Client: The site on this target, the sulfur reduction protein DsrE from the Asgard group, features a helix tyrosine that both chains of my antibody Fv touch.

The target is: MEMERVLIIFRKGPYGHINSLEGIRIAQGLLVLDVEADAVFIDDGVFNLVKDQNPTGIGHHSVMGALEAMHRYDIPIFACKQSMQKRGLTIEDIDPALEVKVISLEELSDLLLQAEATIAL

The starting design is: VH: QVHLVQSGAEVKKPGASVKVSCKASGYINTSRRLHWVRQAPGQRLEWMGWIIPKTAFARYSQKFQDRVTITRDTSASTAYMELSSLRSEDTAVYYCALSLRYRAFGPFDIWGQGTMVTVSS VL: DIVMTQSPDSLAVSLGERATINCKSSQNLYDILDQKNLLAWYQQKPGQPPKLLFYWASTRASGVPDRFSGSGSGTDFTLTISSLQAEDVAVYYCHQSYDRVRTFGGGTKVEIK

In silico complex, binder last:
């Protein structure tokens, strides 16, 4: 049966730009195939969402620029609250333009159960 | 064949709230976004927000985010839009709409019949 | 927000003659991912919801008569009715879905002269 909604799970921080950029490229590929995507950032993945202090120094493969594109395509962006708390992050650290929804472990469990497929990076 | 059937016309006083329903009949992909769009008399269409019925995740236009709530009842195949603190300029026809094939960048190809909401003292 | 500007505001055309409706966006609507301009056209008759005519600027929606055509790219778009019929009397709207906040043009009312 056709997949209609895929959850992409980002577990690794921005220091491995290839992993995060690969996840965003996969999300864009799913949209081209008319498959819905959700993006959730857990564990070290939450660091990808932190504001860049030097926004003008970004190259074409910047994680922040890729996140902005993903948001423009209406891909929902979630961040695990527990993962943020363990790493000393609050919503104040996240770029508000991305409209990230901080979610509980219960809400994360709901996303996993509702997804027809998952891709973990 | 998908049809969207909305609740009937409403007359409200300033400061009240209104809740418009949108029931889907026929097959509907609950992973697709259901949008709300309004049109004041003689004015252009104005996008208000969307919901993903499967996850209940919603996004709102910044203009409306303080006053609008979009929800759904999956057992009734029904979405709701509630607009609070009504003003006379909220007098409009309210539509629900779907983009079935081109959701990421898509136009609205299925529309409800519209619900007239009149706000007068 | 992306501003959508239509011209003219109203247009009176004799039956069988050409009607031309223009739409200009404040930003380029070309999307690299889809390789398409994210511009749609709707027809709306009194008391009815909008009806989709075109998406991706020039792609015809199902059931739209051949006399309608959509063209343009970037910031400038055109809807053309090659031979106006009585049932084409309506208000026409352009609509962009390039930005997360979707915006519509102000409309062009087409009437029979």
């Amino acid at each position: 049966m056709e997949m209609e909604r895929v959850l992409i799970i980002f577990r690794k921080g921005p220091y491995g730009h290839i992993n995060s950029l690969e996840g965003i490229r996969i999300a864009q590929g799913l949209l081209v195939l008319d498959v819905e995507a959700d993006a959730v950032f857990i564990d070290d993945g939450v660091f990808n969402l932190v504001k860049d202090q030097n926004p003008t120094g970004i190259g074409h493969h910047s994680v922040m620029g890729a996140l902005e594109a993903m948001h423009r395509y209406d891909i929902p962006i979630f961040a695990c609250k527990q993962s943020m708390q363990k790493r000393g992050l609050t919503i104040e650290d996240i770029d508000p333009a991305l409209e990230v929804k901080v979610i509980s472990l219960e809400e994360l469990s709901d996303l996993l159960l509702q997804a027809e497929a998952t891709i973990a990076l | 064949q998908v049809h969207l059937v909305q609740s009937g016309a409403e007359v409200k006083k300033p400061g009240a709230s209104v809740k418009v329903s949108c029931k889907a009949s026929g097959y509907i992909n609950t992973s697709r976004r259901l949008h709300w769009v309004r049109q004041a008399p003689g004015q252009r269409l104005e996008w208000m927000g969307w919901i993903i019925p499967k996850t209940a995740f919603a996004r709102y236009s910044q203009k409306f985010q303080d006053r609008v709530t979009i929800t759904r009842d999956t057992s009734a195949s029904t979405a709701y839009m509630e607009l609070s603190s009504l003003r006379s300029e909220d007098t409009a026809v309210y539509y629900c709409a779907l983009s079935l094939r081109y959701r990421a960048f898509g136009p609205f190809d299925i529309w409800g019949q519209g619900t007239m909401v009149t706000v007068s003292s | 927000d992306i501003v959508m500007t239509q011209s003219p505001d109203s247009l009176a055309v004799s039956l069988g003659e050409r009607a031309t409706i223009n739409c200009k966006s404040s930003q380029n609507l070309y999307d690299i991912l889809d390789q398409k301009n994210l511009l749609a056209w709707y027809q709306q008759k009194p008391g009815q919801p909008p009806k989709l005519l075109f998406y991706w600027a020039s792609t015809r929606a199902s059931g739209v008569p051949d006399r309608f055509s959509g063209s343009g790219s970037g910031t400038d778009f055109t809807l053309t009715i090659s031979s106006l019929q009585a049932e084409d009397v309506a208000v026409y709207y352009c609509h962009q879905s390039y930005d997360r906040v979707r915006t519509f043009g102000g409309g062009t009312k087409v009437e029979i002269k």

Consultant: That is Y73, numbering sequentially along each chain. It sits between hydrophobic L31 and V32 and charged R72 and D74 in the site. Every structure and every shift in binding here comes from computation, not experiment.

Client: What does heavy-chain Y102P do in CDR-H3? The tyrosine only grazes target D34.

Consultant: It is predicted to stabilize the complex and becomes the working design. Proline packs against target D34 and E36. It probably fits more closely than tyrosine, and its ring may stiffen the loop.

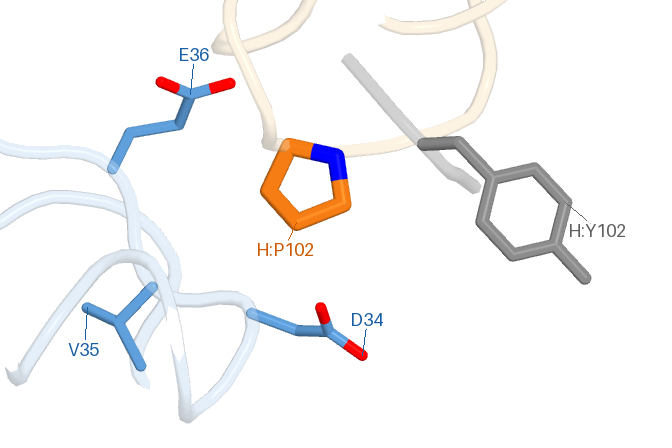
Heavy-chain Y102P by target D34, V35 and E36, with the old binder laid onto the new pose, the old side chain gray, the new one orange and the target blue. Each close-up shows one of several predicted models, with close polar atoms joined by dashes; a bond that most other predictions lack is treated as absent in the text.

Client: And heavy-chain A104N, where alanine rests against target Y73?

Consultant: The ranking hardly moves, so alanine stays. Asparagine only brushes target R72, Y73 and D74, apparently finding no steady partner for its amide.

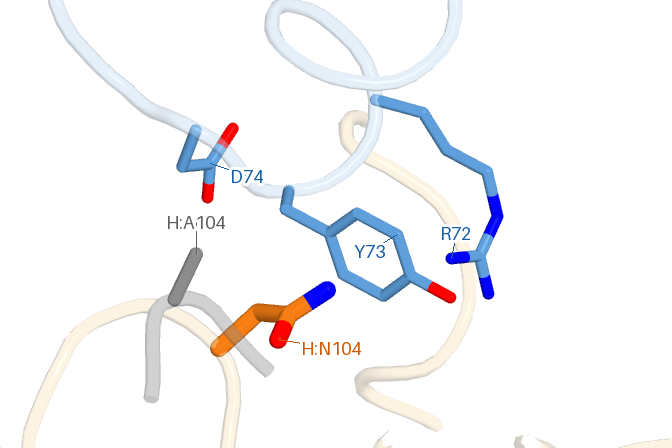
Heavy-chain A104N beside target R72, Y73 and D74.

Client: In CDR-H2, the threonine replaced by heavy-chain T55H sits loosely near target R5, D38, L111 and Q114.

Consultant: This trial is predicted to bind better, and histidine joins the working design. It hydrogen-bonds to target D38 and packs against D38, F78 and L111, although heavy-chain K54 loses its bond to the target Q114 backbone. The likely benefit is a polar group long enough to reach the aspartate.

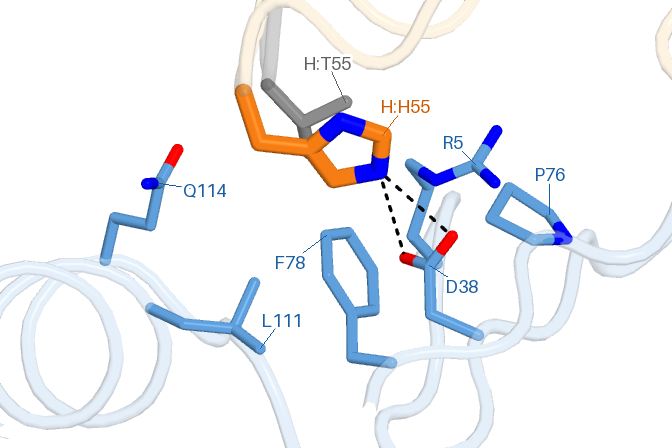
Heavy-chain T55H among target R5, D38, P76, F78, L111 and Q114.

Client: Heavy-chain F105V shrinks a CDR-H3 side chain lying against target R72 and Y73. What follows?

Consultant: Predicted binding is about the same, and phenylalanine is retained. Valine has no steady target contact, while heavy-chain R32 gains a salt bridge to target E4. Either that compensates or the ring contributes little.

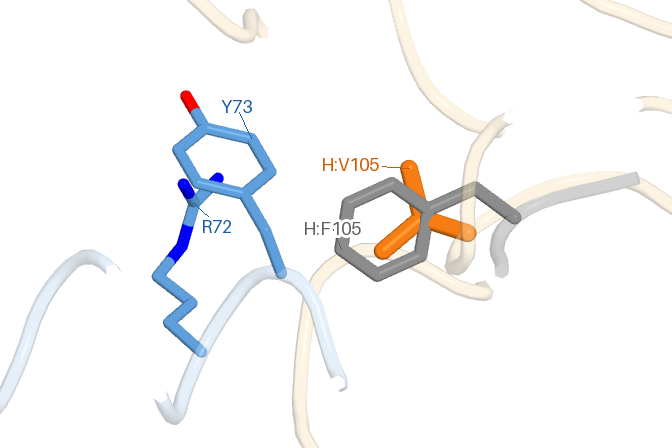
Heavy-chain F105V near target R72 and Y73.

Client: What about heavy-chain N29R, H55V and R59Y together? N29 hydrogen-bonds to target E4, and H55 to D38. R59 forms salt bridges with target D74 and E99 and bonds to the H71 backbone.

Consultant: They are predicted to destabilize the complex greatly, and none is kept. The new arginine pairs with target E2 and E4. Valine still packs on target F78 and L111 but cannot bond to D38, and tyrosine hydrogen-bonds to E99 without supplying a charge. Those lost polar interactions are plausible causes, though no single substitution can be blamed.

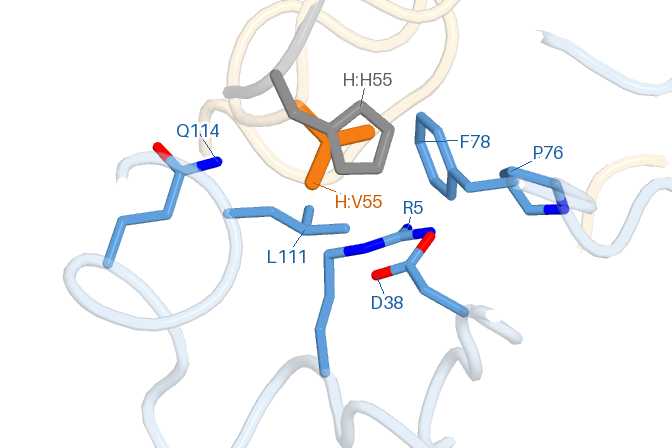
Heavy-chain H55V among target R5, D38, P76, F78, L111 and Q114.

Client: Consider heavy-chain F57Y with light-chain L33Y and R100Q. F57 packs on target P76, F78 and K101, and L33 on target L31, V32 and Y73. R100 touches target H71 and pairs with E99.

Consultant: The trial ranks lower, leaving the working design unchanged. Both tyrosines keep the packing and add bonds to the target backbone, heavy-chain Y57 at E99 and light-chain Y33 at Q28. Glutamine bonds to target H71 and D74, but the E99 salt bridge goes, as does the bond from heavy-chain R59 to H71. Perhaps the new hydrogen bonds cannot repay the lost charge, but the effects are not separated.

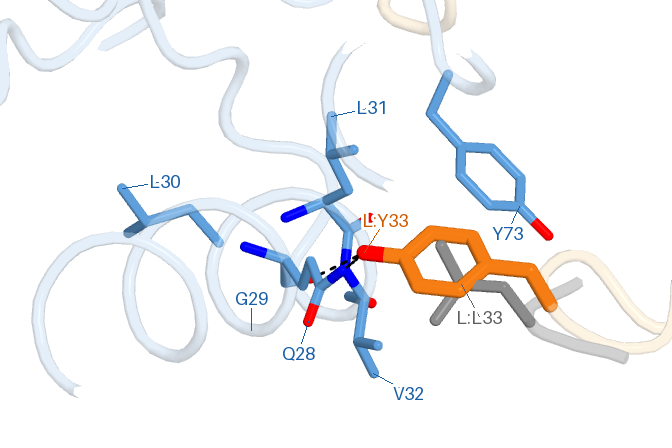
Light-chain L33Y beside target Q28, L31, V32 and Y73.

Client: Heavy-chain R32Q takes away a CDR-H1 arginine that pairs with target E36. How does it fare?

Consultant: It ranks about level and is not adopted. Glutamine merely grazes target E4. The salt bridge seems dispensable, possibly because heavy-chain R33 also pairs with E36.

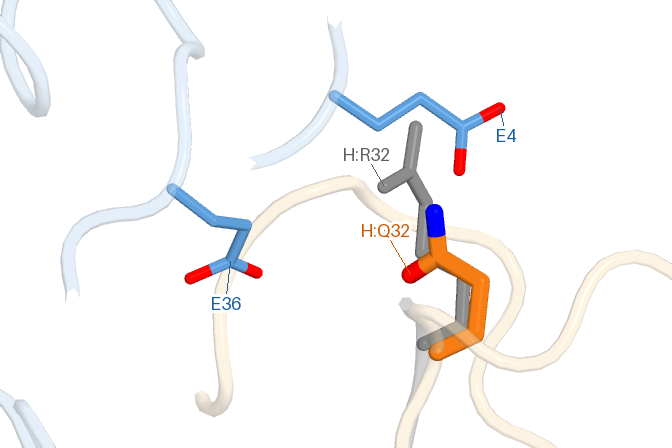
Heavy-chain R32Q near target E4 and E36.

Client: Then light-chain D31T and Y98V? D31 pairs with target R72 and hydrogen-bonds to Y73. Y98 packs on R72 and bonds to it through its own backbone.

Consultant: Little change in binding is predicted, so the originals remain. Neither replacement holds a steady contact, and heavy-chain R32 picks up target E4. The lost contacts may be worth less than they look, as is common when water competes for polar groups.

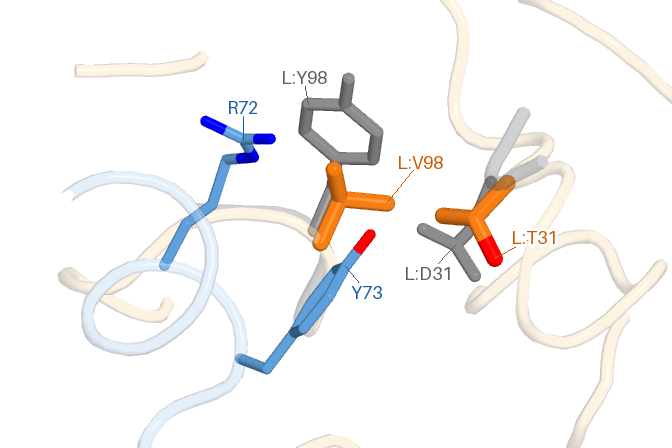
Light-chain D31T and Y98V near target R72 and Y73.

Client: Heavy-chain A104N returns, with light-chain D34I. The alanine now packs on target D74, and the aspartate has no steady contact.

Consultant: Together they rank higher and enter the working design. Isoleucine packs on target L31, while asparagine barely reaches target D34. Heavy-chain R103 trades a bond to the target L31 backbone for one from its own backbone to target D34. A hydrophobic side chain plausibly suits this leucine better than a carboxylate. A104N alone was neutral, which points toward isoleucine, but that was in an earlier design.

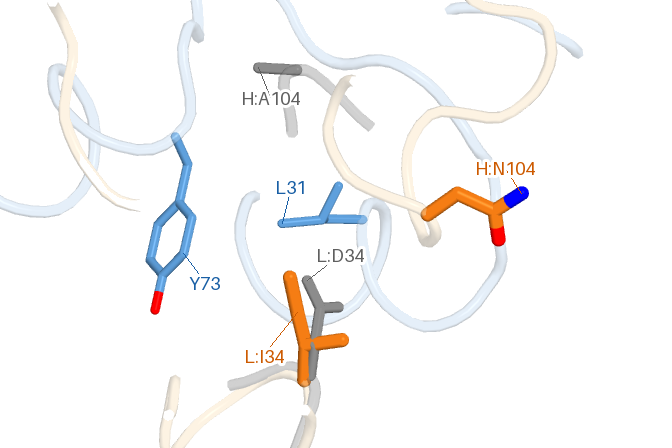
Heavy-chain A104N and light-chain D34I near target L31 and Y73, with the old binder laid onto the new pose.

Client: How about heavy-chain R32K and R103G with light-chain V101E? R32 pairs with target E36, R103 packs on target V32 and pairs with D34, and V101 has no steady contact.

Consultant: The combination is predicted to bind better, and all three carry forward. Lysine keeps the E36 salt bridge, glycine bonds to E36 through its backbone, and glutamate makes no steady contact. Heavy-chain P102 now packs on target L31, and heavy-chain N104 bonds to the backbones of target R72 and Y73. Glycine may let CDR-H3 settle closer, though the credit belongs to the set.

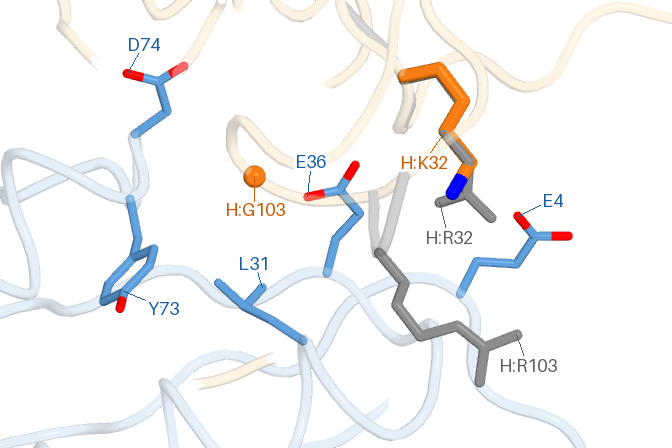
Heavy-chain R103G and R32K with target E4, L31, E36, Y73 and D74, the old binder laid onto the new pose.

Client: What happens with heavy-chain K54A and H55N? K54 touches target Q114 and pairs with E116, while H55 contacts target D38, F78 and L111.

Consultant: The trial ranks much the same and is set aside. Alanine loses the salt bridge. Asparagine gives up target L111 but keeps F78 and the D38 hydrogen bond, suggesting that this bond matters more than the histidine ring.

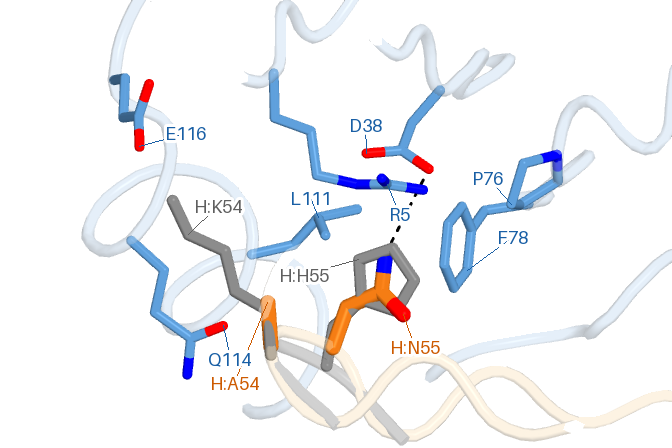
Heavy-chain H55N and K54A near target D38, F78, L111, Q114 and E116.

Client: And heavy-chain S31G and F57L with light-chain Y98K? S31 packs on target R5 and bonds to it through its backbone. F57 covers target P76, F78 and K101, and Y98 contacts target R72.

Consultant: They are predicted to leave stability about where it was, so none stays. Glycine makes backbone bonds to target E4 and R5, leucine keeps P76 and K101 but loses F78, and lysine hardly touches R72. Neighboring contacts shift both ways, so gains and losses may cancel.

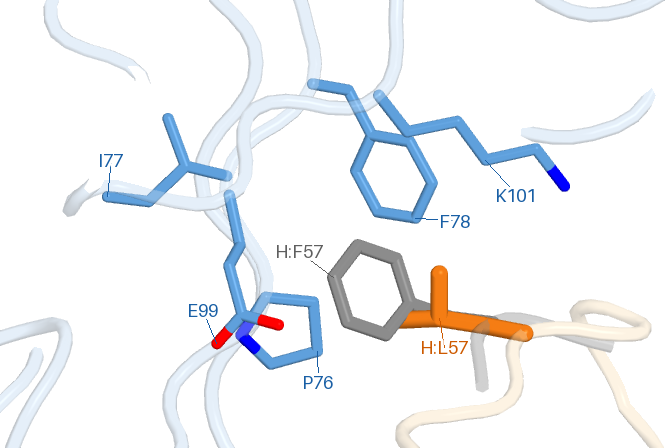
Heavy-chain F57L beside target P76, I77, F78, E99 and K101.

Client: Light-chain D31H and Y98F replace the aspartate bonded to target R72 and Y73 and the tyrosine lying on R72. What is the result?

Consultant: The ranking is essentially unchanged, and so is the working design. Histidine packs on target Y73 without the salt bridge, and phenylalanine has no steady contact. Again, holding R72 from these positions appears optional.

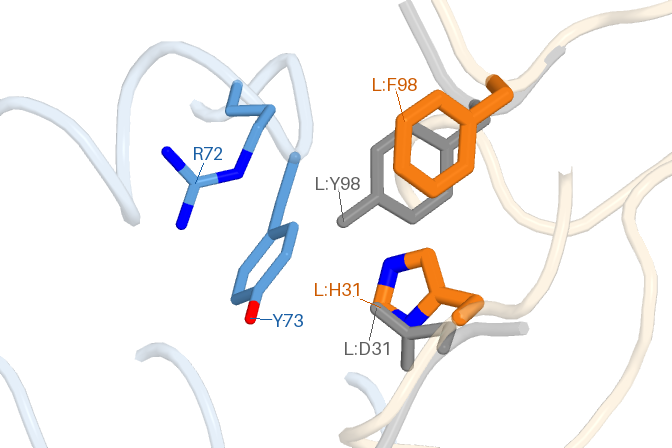
Light-chain D31H and Y98F near target R72 and Y73.

Client: What of heavy-chain K54A alone, replacing the lysine that meets target Q114 and E116?

Consultant: It is predicted to bind about equally well, and lysine stays. Alanine only skims Q114, so the E116 salt bridge probably adds little.

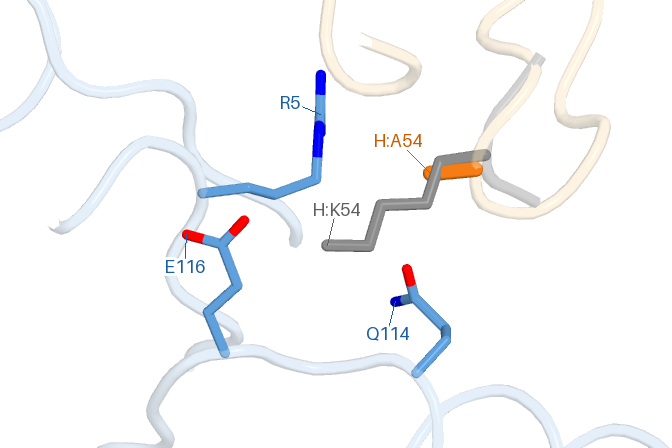
Heavy-chain K54A near target R5, Q114 and E116.

Client: Which design is best overall?

Consultant: The one combining heavy-chain R32K, T55H, Y102P, R103G and A104N with light-chain D34I and V101E. It ranks far higher than the start, and its interface is predicted with confidence.

Its sequence is: VH: QVHLVQSGAEVKKPGASVKVSCKASGYINTSKRLHWVRQAPGQRLEWMGWIIPKHAFARYSQKFQDRVTITRDTSASTAYMELSSLRSEDTAVYYCALSLRPGNFGPFDIWGQGTMVTVSS VL: DIVMTQSPDSLAVSLGERATINCKSSQNLYDILIQKNLLAWYQQKPGQPPKLLFYWASTRASGVPDRFSGSGSGTDFTLTISSLQAEDVAVYYCHQSYDRERTFGGGTKVEIK

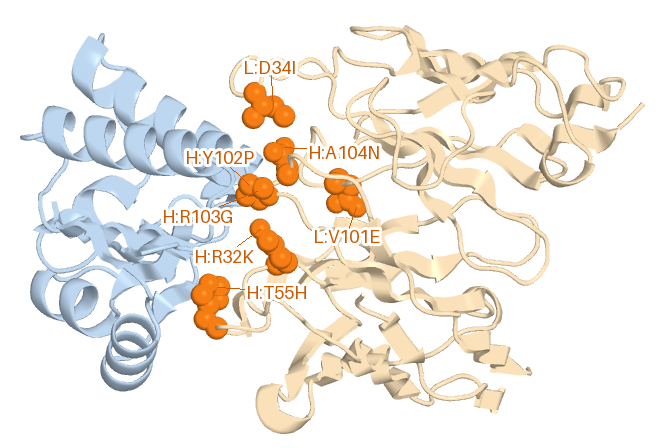
The whole final complex, with the target pale blue, the binder pale orange and side chains that differ from the start as orange spheres.

Client: So what does this target want from a binder?

Consultant: The predictions favor a hydrogen-bonding side chain at heavy-chain 55 that reaches target D38, with hydrophobic packing from heavy-chain 57 near target P76. In CDR-H3 they favor proline at 102 and, as part of combinations, glycine at 103 and asparagine at 104, placing the loop against target L31, E36 and Y73. Hydrophobic residues at light-chain 33 and 34 suit the target L31 and V32 patch.

They also favor keeping the arginines at heavy-chain 59 and light-chain 100, facing acidic target D74 and E99. Avoid removing those charges or the D38 bond, though that warning rests on combined substitutions. Heavy-chain 32, 54 and 105 and light-chain 31 and 98 appear tolerant, so their contacts deserve less weight.